Mutants of a nanobody designed against a probable nicotinate-nucleotide adenylyltransferase

The target is a probable nicotinate-nucleotide adenylyltransferase from Treponema sp.

Target sequence: MKIAVLGGSFNPIHIGHLALADEVCSVLHYDKLLFIPTYKPPHKEMADSVSAQQRLEMVNLACMEDGRFEVESCEIDRGGLSYTYDTILHLQEKYSGVLEGKIGLVMGDDLLPGFHLWNHASDIASMCQLILAKRPFKKEKGSHANKDKGDYGKVAYATTDLDGNTLYDVNKDPLFKDALSIQNPELMVSSTEIRRRVAEGKPFKYLVPPSVFRYINERAIYGSNCINK

Starting nanobody, numbered sequentially along the chain: QLQLVESGGGLVQAGGSLRLSCTASGFTYAAGWFRQGPGKEREFVASILGDGGLTYYADSVKGRFTISRDNAKNTLYLQMNSLKSEDTAVYYCATPDGEGANPLIPEGMSYWGKGTRVTVSS

Predicted structure:
Amino acid sequence: MKIAVLGGSFNPIHIGHLALADEVCSVLHYDKLLFIPTYKPPHKEMADSVSAQQRLEMVNLACMEDGRFEVESCEIDRGGLSYTYDTILHLQEKYSGVLEGKIGLVMGDDLLPGFHLWNHASDIASMCQLILAKRPFKKEKGSHANKDKGDYGKVAYATTDLDGNTLYDVNKDPLFKDALSIQNPELMVSSTEIRRRVAEGKPFKYLVPPSVFRYINERAIYGSNCINK
Amino acid sequence: QLQLVESGGGLVQAGGSLRLSCTASGFTYAAGWFRQGPGKEREFVASILGDGGLTYYADSVKGRFTISRDNAKNTLYLQMNSLKSEDTAVYYCATPDGEGANPLIPEGMSYWGKGTRVTVSS
């Protein structure tokens, strides 16, 4: 069984996440994709207004609509600070009897400039098949890259200071030599936009699965005050 | 709320030294120092990762500044040597929300201190 994983806050999970998961399973032939909600310490959750358990429940509701998708609660169950390295080791053990090849680690390409800084990044890159996904709304906000002329590829994969000095360049790092890029659809949907729309009473019904839409309204989360939708 | 409080800023002559401290209720996977000069955008200075094993510096401060952390005290330090007038700025302590953030850019940080002012006179 080929297994891929997609980590995130999923606050809430939305059609952008599902479209990405569908692409990974359909195009790269993964049999199962695990959505892995991150744990947030209690003081952080008070700032976000939604609990880790509520995020987990919404992801589970979304996964029930597709047999390829499953929620993995291991980071929330562990609590505290959770490193991706520990999650991969846990999943390799959990699926050791059925796992074929490397776990596919799905990463938005916006994470690449910082990946080499992750705990055990070299081990993660060797233990996993890195799957690089396009992030929607990756604006030309490559701040101090020469953005205006569309120095597009390099700016997206380089970290620069305000003076234009390169702090790090993904294209020069062998960590990504075996990474696979996918041509996922870039839907202009984000959890932040959904939360804002809910708080403002704006429509969001078709930005999330129907079960997640009902959950948000029934539990009055994100400031929902809509009773009939 | 995660709170970060910087201290140790002040007025110093060029070529001098200062040590900044940041006390936090907690740091996540990384912690860093950023600075904002007069009329400029906030910029990366230094970051330290994990349990203090890996450090990264902006080219403009490499060899002069040293970042360190004391995880037992939830305290981050910046030793600034051979200070230049260009180092005049408000210095901010910061930590990202989680591992997925880039700790080498301001946009990767979720929690910020109020800043401590450093003025380097000629």
């Amino acid at each position: 069984m080929k297994i891929a994983v997609l980590g995130g806050s999923f606050n809430p999970i939305h059609i952008g996440h599902l479209a990405l998961a569908d692409e990974v399973c359909s195009v790269l032939h993964y049999d199962k994709l695990l959505f892995i909600p991150t744990y947030k310490p209690p003081h952080k959750e008070m700032a976000d207004s939604v609990s880790a358990q509520q995020r987990l429940e919404m992801v589970n509701l979304a996964c029930m609509e597709d047999g390829r998708f499953e929620v993995e609660s291991c980071e929330i169950d562990r609590g505290g600070l959770s490193y991706t390295y520990d999650t991969i080791l846990h999943l390799q053990e959990k699926y050791s009897g059925v796992l074929e090849g490397k776990i596919g680690l799905v990463m938005g390409d916006d994470l690449l400039p910082g990946f080499h800084l992750w705990n055990h990044a070299s081990d993660i890159a060797s233990m996993c098949q890195l799957i690089l996904a396009k992030r929607p709304f990756k604006k030309e906000k490559g701040s101090h890259a020469n953005k205006d002329k569309g120095d597009y590829g390099k700016v997206a994969y380089a970290t620069t200071d305000l003076d234009g000095n390169t702090l790090y360049d993904v294209n020069k790092d062998p960590l990504f030599k075996d990474a696979l890029s996918i041509q996922n659809p870039e839907l202009m949907v984000s959890s932040t936009e959904i939360r804002r729309r809910v708080a403002e009473g704006k429509p969001f019904k078709y930005l999330v699965p129907p079960s997640v839409f009902r959950y948000i309204n029934e539990r009055a989360i994100y400031g929902s005050n809509c009773i009939n939708k | 709320q995660l709170q970060l409080v910087e201290s140790g800023g002040g007025l110093v002559q060029a070529g001098g030294s200062l040590r900044l401290s940041c006390t936090a209720s907690g740091f996540t996977y990384a912690a860093g120092w950023f600075r904002q000069g007069p009329g400029k955008e906030r910029e990366f200075v230094a970051s330290i990762l994990g349990d203090g094993g890996l450090t990264y510096y902006a080219d403009s401060v490499k060899g002069r500044f040293t970042i360190s952390r004391d995880n037992a005290k939830n305290t981050l330090y910046l030793q600034m040597n051979s200070l230049k007038s260009e180092d005049t700025a408000v210095y901010y302590c910061a930590t990202p929300d989680g591992e997925g953030a880039n700790p080498l850019i301001p946009e990767g940080m979720s929690y910020w201190g109020k800043g401590t002012r450093v003025t380097v006179s000629s």

All structures and binding outcomes described here are computational predictions, not experimental measurements.

1. The first mutant carries E99A in the binder's CDR3 loop. The starting design, which serves as the initial reference, cannot be placed reliably on the target, so the partners of E99 are unknown. By the model, the mutant is less likely to bind. Its placement is also uncertain, leaving no contacts to explain the drop, and E99 stays.

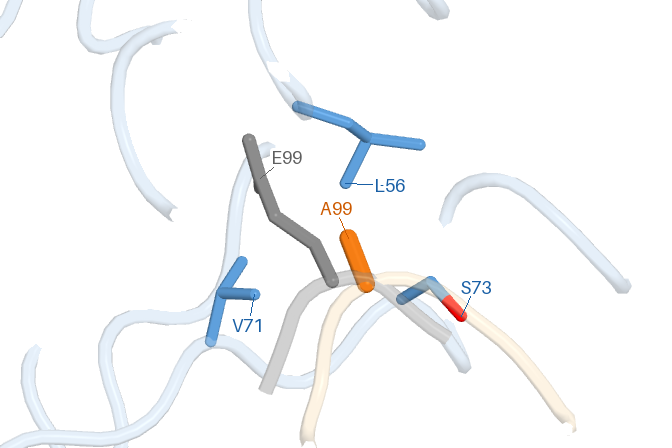
E99A near target L56, V71 and S73, with the old binder laid onto the new pose (old side chain gray, new one orange, target residues blue). In every panel, a dashed line is a polar contact in that particular model; the description keeps to bonds found in a majority of the models.

2. Y111W enlarges an aromatic residue at the end of CDR3, whose contacts are likewise unknown. The predicted likelihood of binding is about the same. The nanobody still lacks a dependable pose, and the mutation is not kept.

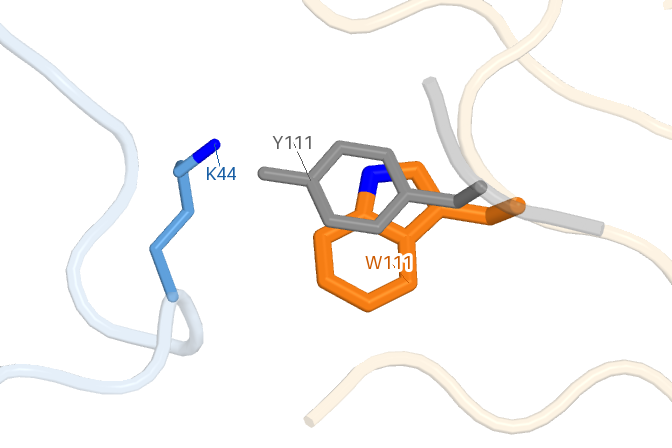
Y111W, shown with target K44.

3. N102Q lengthens a CDR3 amide side chain, also without assignable partners, by one methylene group. The model rates this mutant less likely to bind. The complex remains too uncertain to suggest why, and the reference is unchanged.

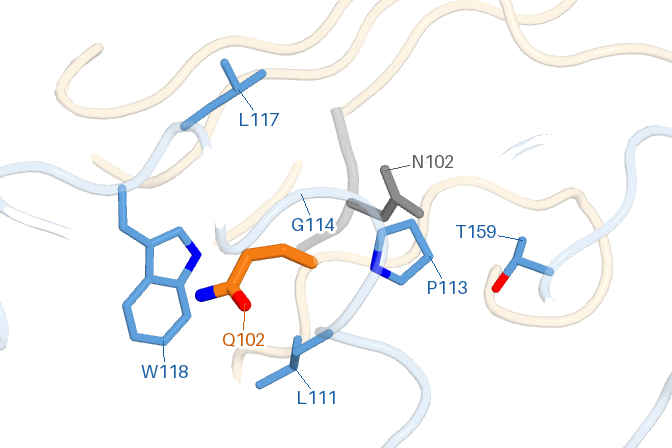
N102Q among target L111, P113, G114, L117, W118 and T159.

4. L49S replaces a CDR2 leucine, whose contacts are undefined, with a small polar residue. The mutant is far more likely to bind, by the model, and becomes the reference. A well-defined pose now appears, with binder S49 resting against target L117. Leucine may have been too bulky to let the two surfaces meet here.

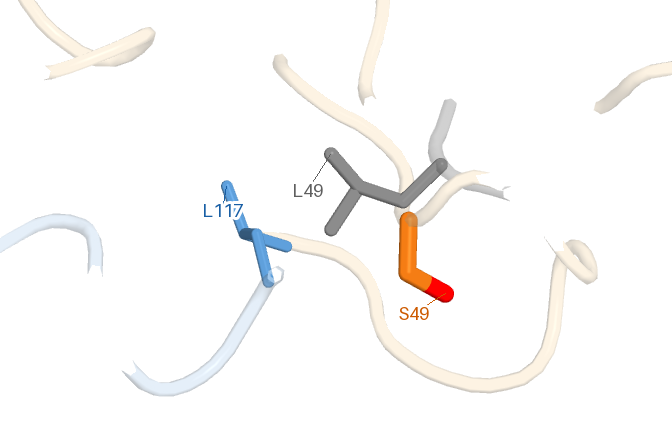
L49S beside target L117.

5. G100E adds an acidic side chain to CDR3, where glycine only grazes target L111 and W118. The modelled chance of binding hardly moves, so G100 is retained. E100 lies against target L111, and the pose shifts. Binder F44, Y56 and N102 gain packing with target L167, Y168 and P113, respectively. Meanwhile, binder A30 leaves target L117, binder L104 leaves target P113, and binder N102 loses its hydrogen bond to the backbone of target D110. These changes may roughly cancel.

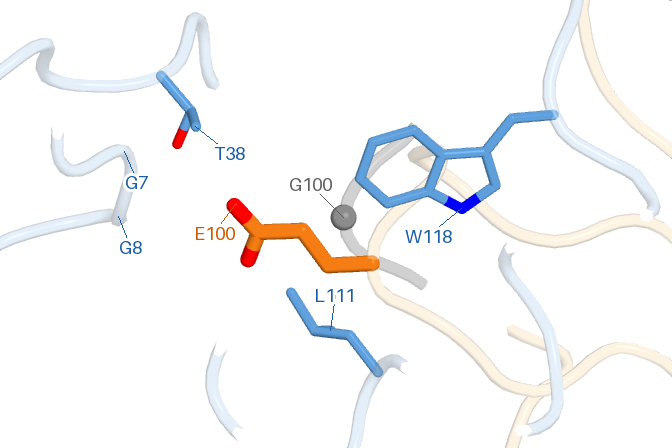
G100E with target G7, G8, T38, L111 and W118.

6. L104K puts a positive charge in place of a CDR3 leucine that sits against target P113 and G114. Binding becomes far less likely in the model, and L104 stays. The mutant has no reliable pose. A plausible reason is that this largely nonpolar patch offers little to compensate for stripping water from a lysine.

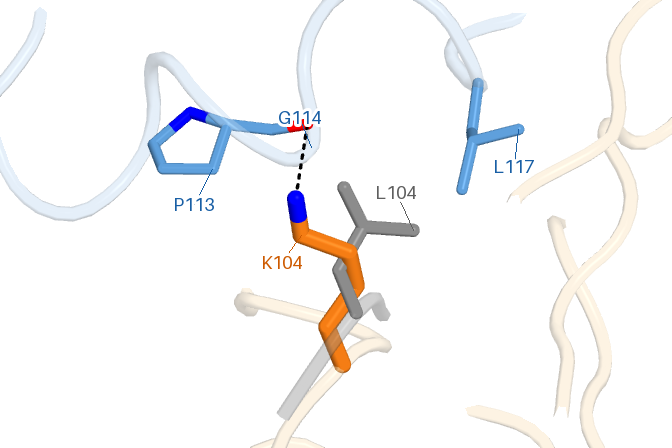
L104K near target P113, G114 and L117.

7. E99V substitutes a short, branched hydrophobic residue for the CDR3 glutamate. In the current reference, E99 packs against target Y83 and W118 and hydrogen-bonds to the target's T84 side chain and T84 and N119 backbones, while its own backbone bonds to W118. The model finds the mutant far less likely to bind, and it is set aside. No clear pose survives, probably because the valine side chain cannot form hydrogen bonds.

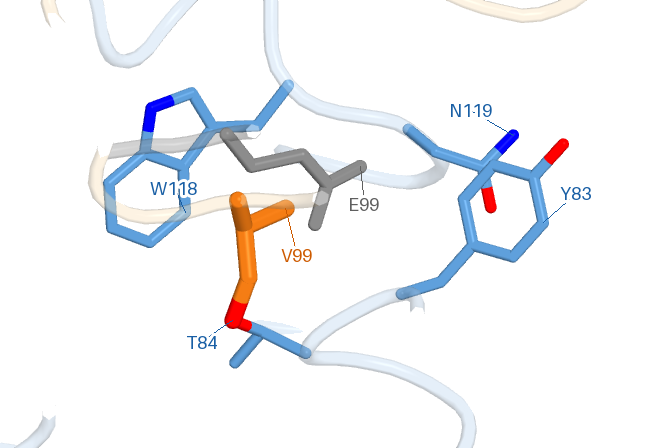
E99V with target Y83, T84, W118 and N119.

8. N102K introduces lysine where the binder's asparagine hydrogen-bonds to the backbone of target D110. The mutant is predicted to be about as likely to bind as the reference and is not adopted. K102 only brushes D110, despite their opposite charges. In a shifted pose, binder D97 gains a salt bridge with target K44, and binder L104 moves from target P113 to Y168. The gains may be offset as binder T28 parts from target Y83 and binder E99 loses its bond to the target's N119 backbone.

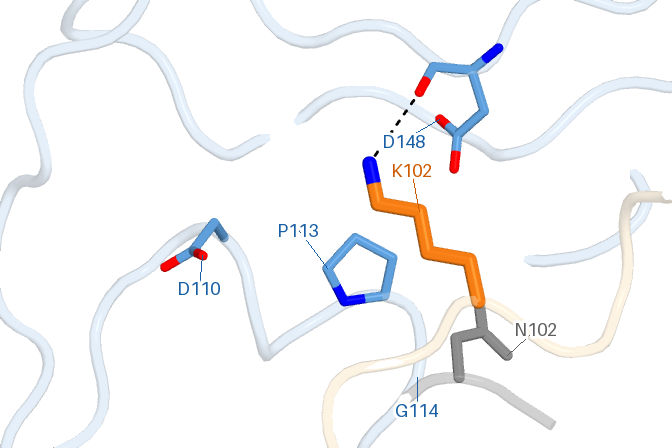
N102K with target D110, P113, G114 and D148.

9. I48V trims a binder isoleucine that makes only glancing contact with target L117. By the model, binding is about equally likely, and I48 remains. Valine meets L117 just as lightly, suggesting that the removed carbon matters little to the interface.

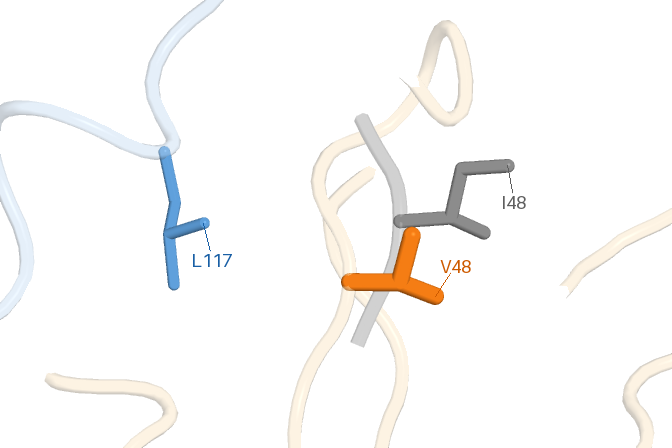
I48V beside target L117.

10. E99N places a shorter, neutral amide at the binder position that engages target Y83, T84, W118 and N119. The computed likelihood of binding falls sharply, so glutamate is kept. The mutant cannot be placed with confidence. Polarity alone seems insufficient, and the hydrogen bonds may need glutamate's reach, its charge or both.

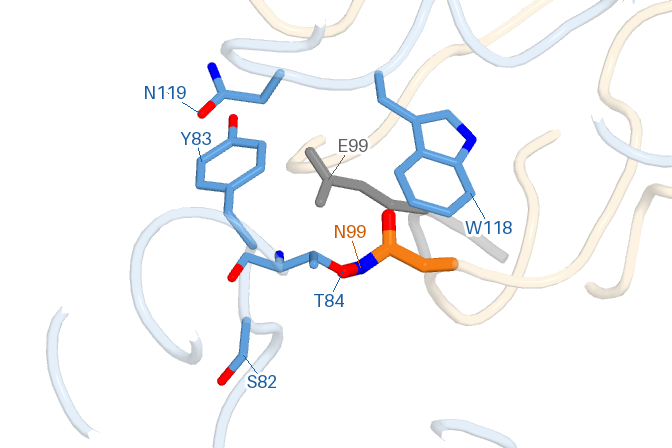
E99N with target S82, Y83, T84, W118 and N119.

11. E99Y exchanges the same glutamate, which lies against the target aromatics Y83 and W118, for an aromatic residue. This mutant is far less likely to bind according to the model, and the reference stands. Again the pose is uncertain. A rigid ring may fit poorly here, and its hydroxyl is unlikely to reproduce the bonding of a carboxylate.

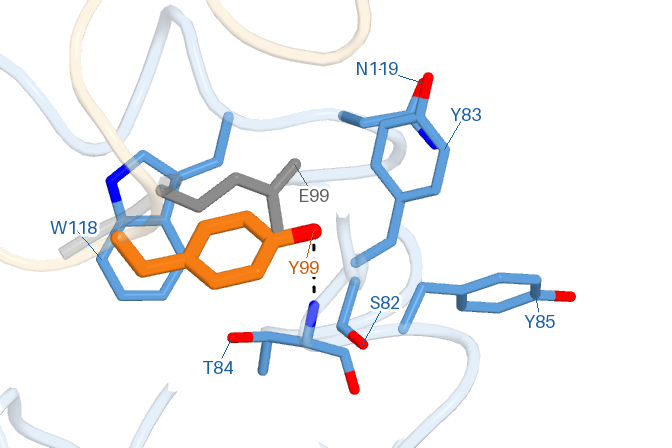
E99Y with target S82, Y83, T84, Y85, W118 and N119.

12. Y111S removes a binder ring that rests on target H43. The model judges the mutant more likely to bind, and it becomes the reference, now carrying L49S/Y111S. S111 has no persistent target partner, but the pose shifts: binder F44, Y56 and N102 gain packing with target L167, Y168 and P113, while binder A30, N102 and L104 lose contacts with target L117, D110 and P113, respectively. G100E produces the same exchange without benefit, so these contacts alone do not explain the gain. Shedding bulk near target H43 may help.

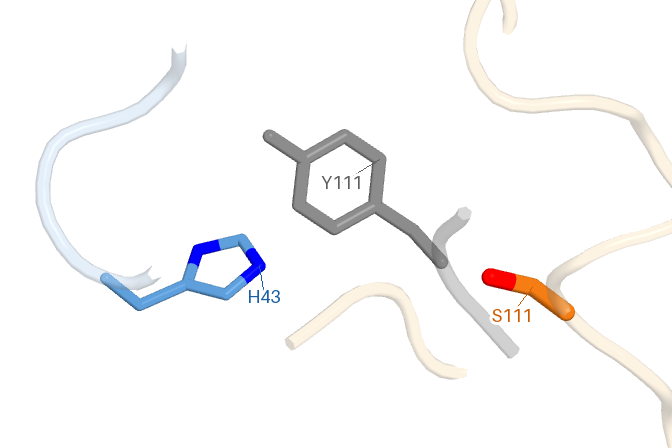
Y111S beside target H43.

13. E107S shortens and neutralizes a CDR3 glutamate that lies against target K141. The predicted chance of binding is essentially unchanged, and E107 is retained. Serine scarcely reaches K141, and binder N102 loses its packing with target P113. Neither contact appears decisive in this background.

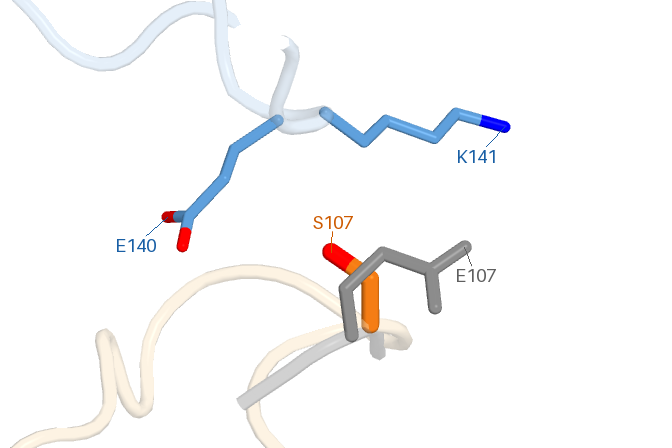
E107S near target E140 and K141.

14. Y56M swaps a binder tyrosine that spans target H116, L117, L167 and Y168 for a flexible thioether. The result is less likely to bind, by the model, and Y56 stays. Methionine keeps only L117, probably because it cannot cover the patch as a broad ring does. Binder A30 and P103 gain packing with target L117 and G114, respectively, but binder N102 loses a hydrogen bond to target T159, and binder E43 approaches the like-charged target D163.

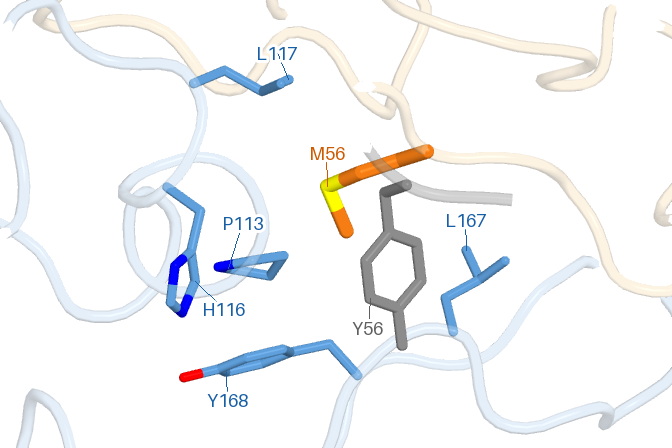
Y56M with target P113, H116, L117, L167 and Y168.

15. P103G replaces a CDR3 proline that leans on target L117. In the model, the mutant is far less likely to bind, and it is dropped. No trustworthy pose remains. Glycine removes a nonpolar contact surface and frees the backbone, which may unsettle the loop that also presents binder E99 and L104.

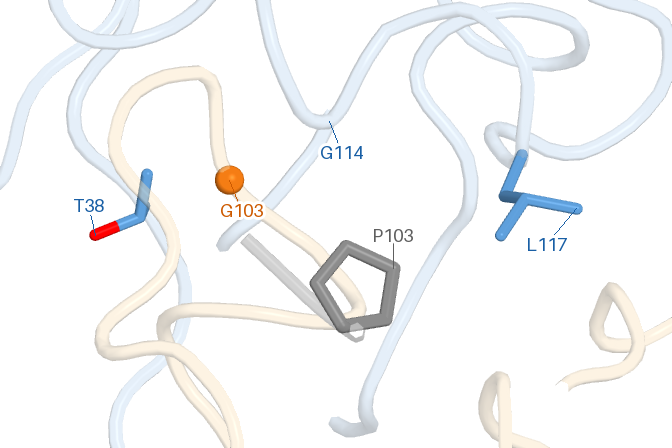
P103G near target T38, G114 and L117, with the mutant laid onto the earlier design's pose.

16. L54S puts serine in place of a CDR2 leucine that packs against target H116 and L117. Binding is predicted to be far more likely, and the mutant becomes the reference. S54 only skims those two residues, so no added contact accounts for the improvement. As at binder position 49, a smaller side chain may relieve crowding around target L117.

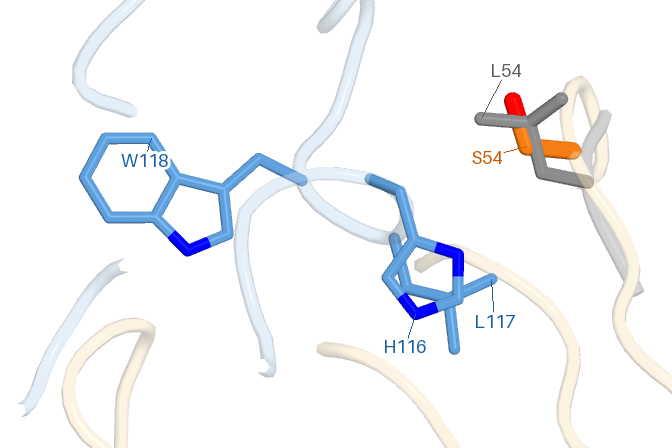
L54S with target H116, L117 and W118.

17. T55V exchanges a hydroxyl for a methyl group on a CDR2 residue in marginal contact with target L117. The model sees about the same likelihood of binding, and T55 is kept. The similarly shaped valine stays just as peripheral, which may be why the change in polarity matters little.

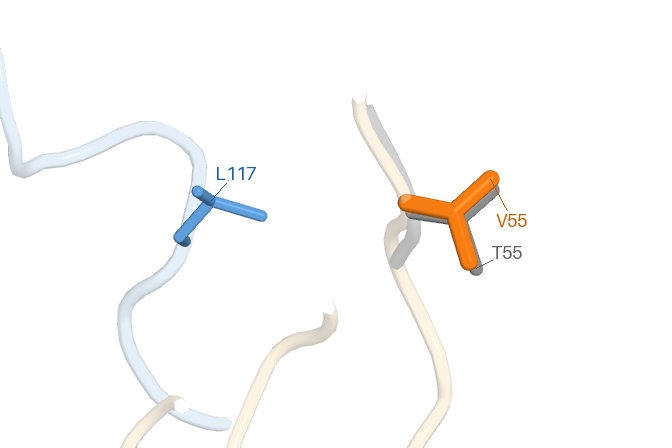
T55V beside target L117.

The best design in the series is L49S/L54S/Y111S, which has a confidently predicted interface and is far more likely to bind than the starting nanobody, by the model.

Final sequence: QLQLVESGGGLVQAGGSLRLSCTASGFTYAAGWFRQGPGKEREFVASISGDGGSTYYADSVKGRFTISRDNAKNTLYLQMNSLKSEDTAVYYCATPDGEGANPLIPEGMSSWGKGTRVTVSS

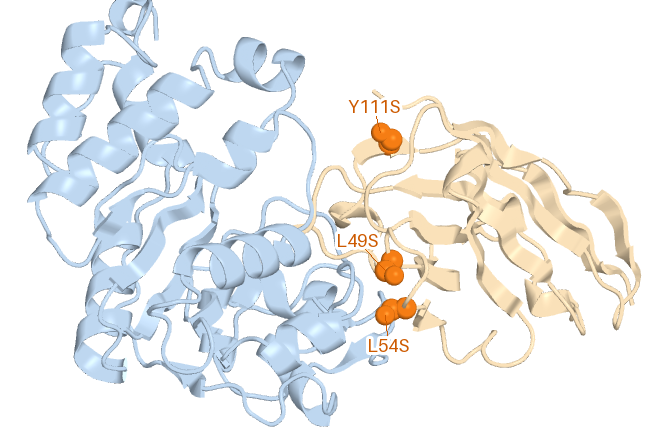
The final complex, with the target pale blue, the binder pale orange and the side chains that differ from the start as orange spheres.

Against this target, the predictions favor glutamate at binder position 99, packed against target Y83 and W118 and hydrogen-bonded to T84. They also favor a broad aromatic at binder position 56, where tyrosine covers target H116, L117, L167 and Y168, proline at 103 against target L117, and a nonpolar residue at 104, where leucine ends up against target Y168. Small serines are preferred at binder positions 49 and 54, both beside target L117, and at 111, where tyrosine had met target H43.

Other contacts complete the modelled interface, although their positions are untested: binder T28 and Y29 meet target L81 and Y83, while binder E41, D51, D97 and I105 meet target L162, N119, K44 and H144, respectively. Binder N102 contacts target P113 and T159, and in earlier backgrounds lysine is neutral there and glutamine unfavorable. Binder positions 48, 55, 100 and 107 tolerate the one substitution tried at each.

The predictions argue against replacing binder E99 with alanine, valine, asparagine or tyrosine, and against methionine at 56, glycine at 103, lysine at 104 and leucine at 49 or 54. Overall, they favor an acidic anchor on a proline-braced CDR3, with small CDR2 side chains leaving room for target L117.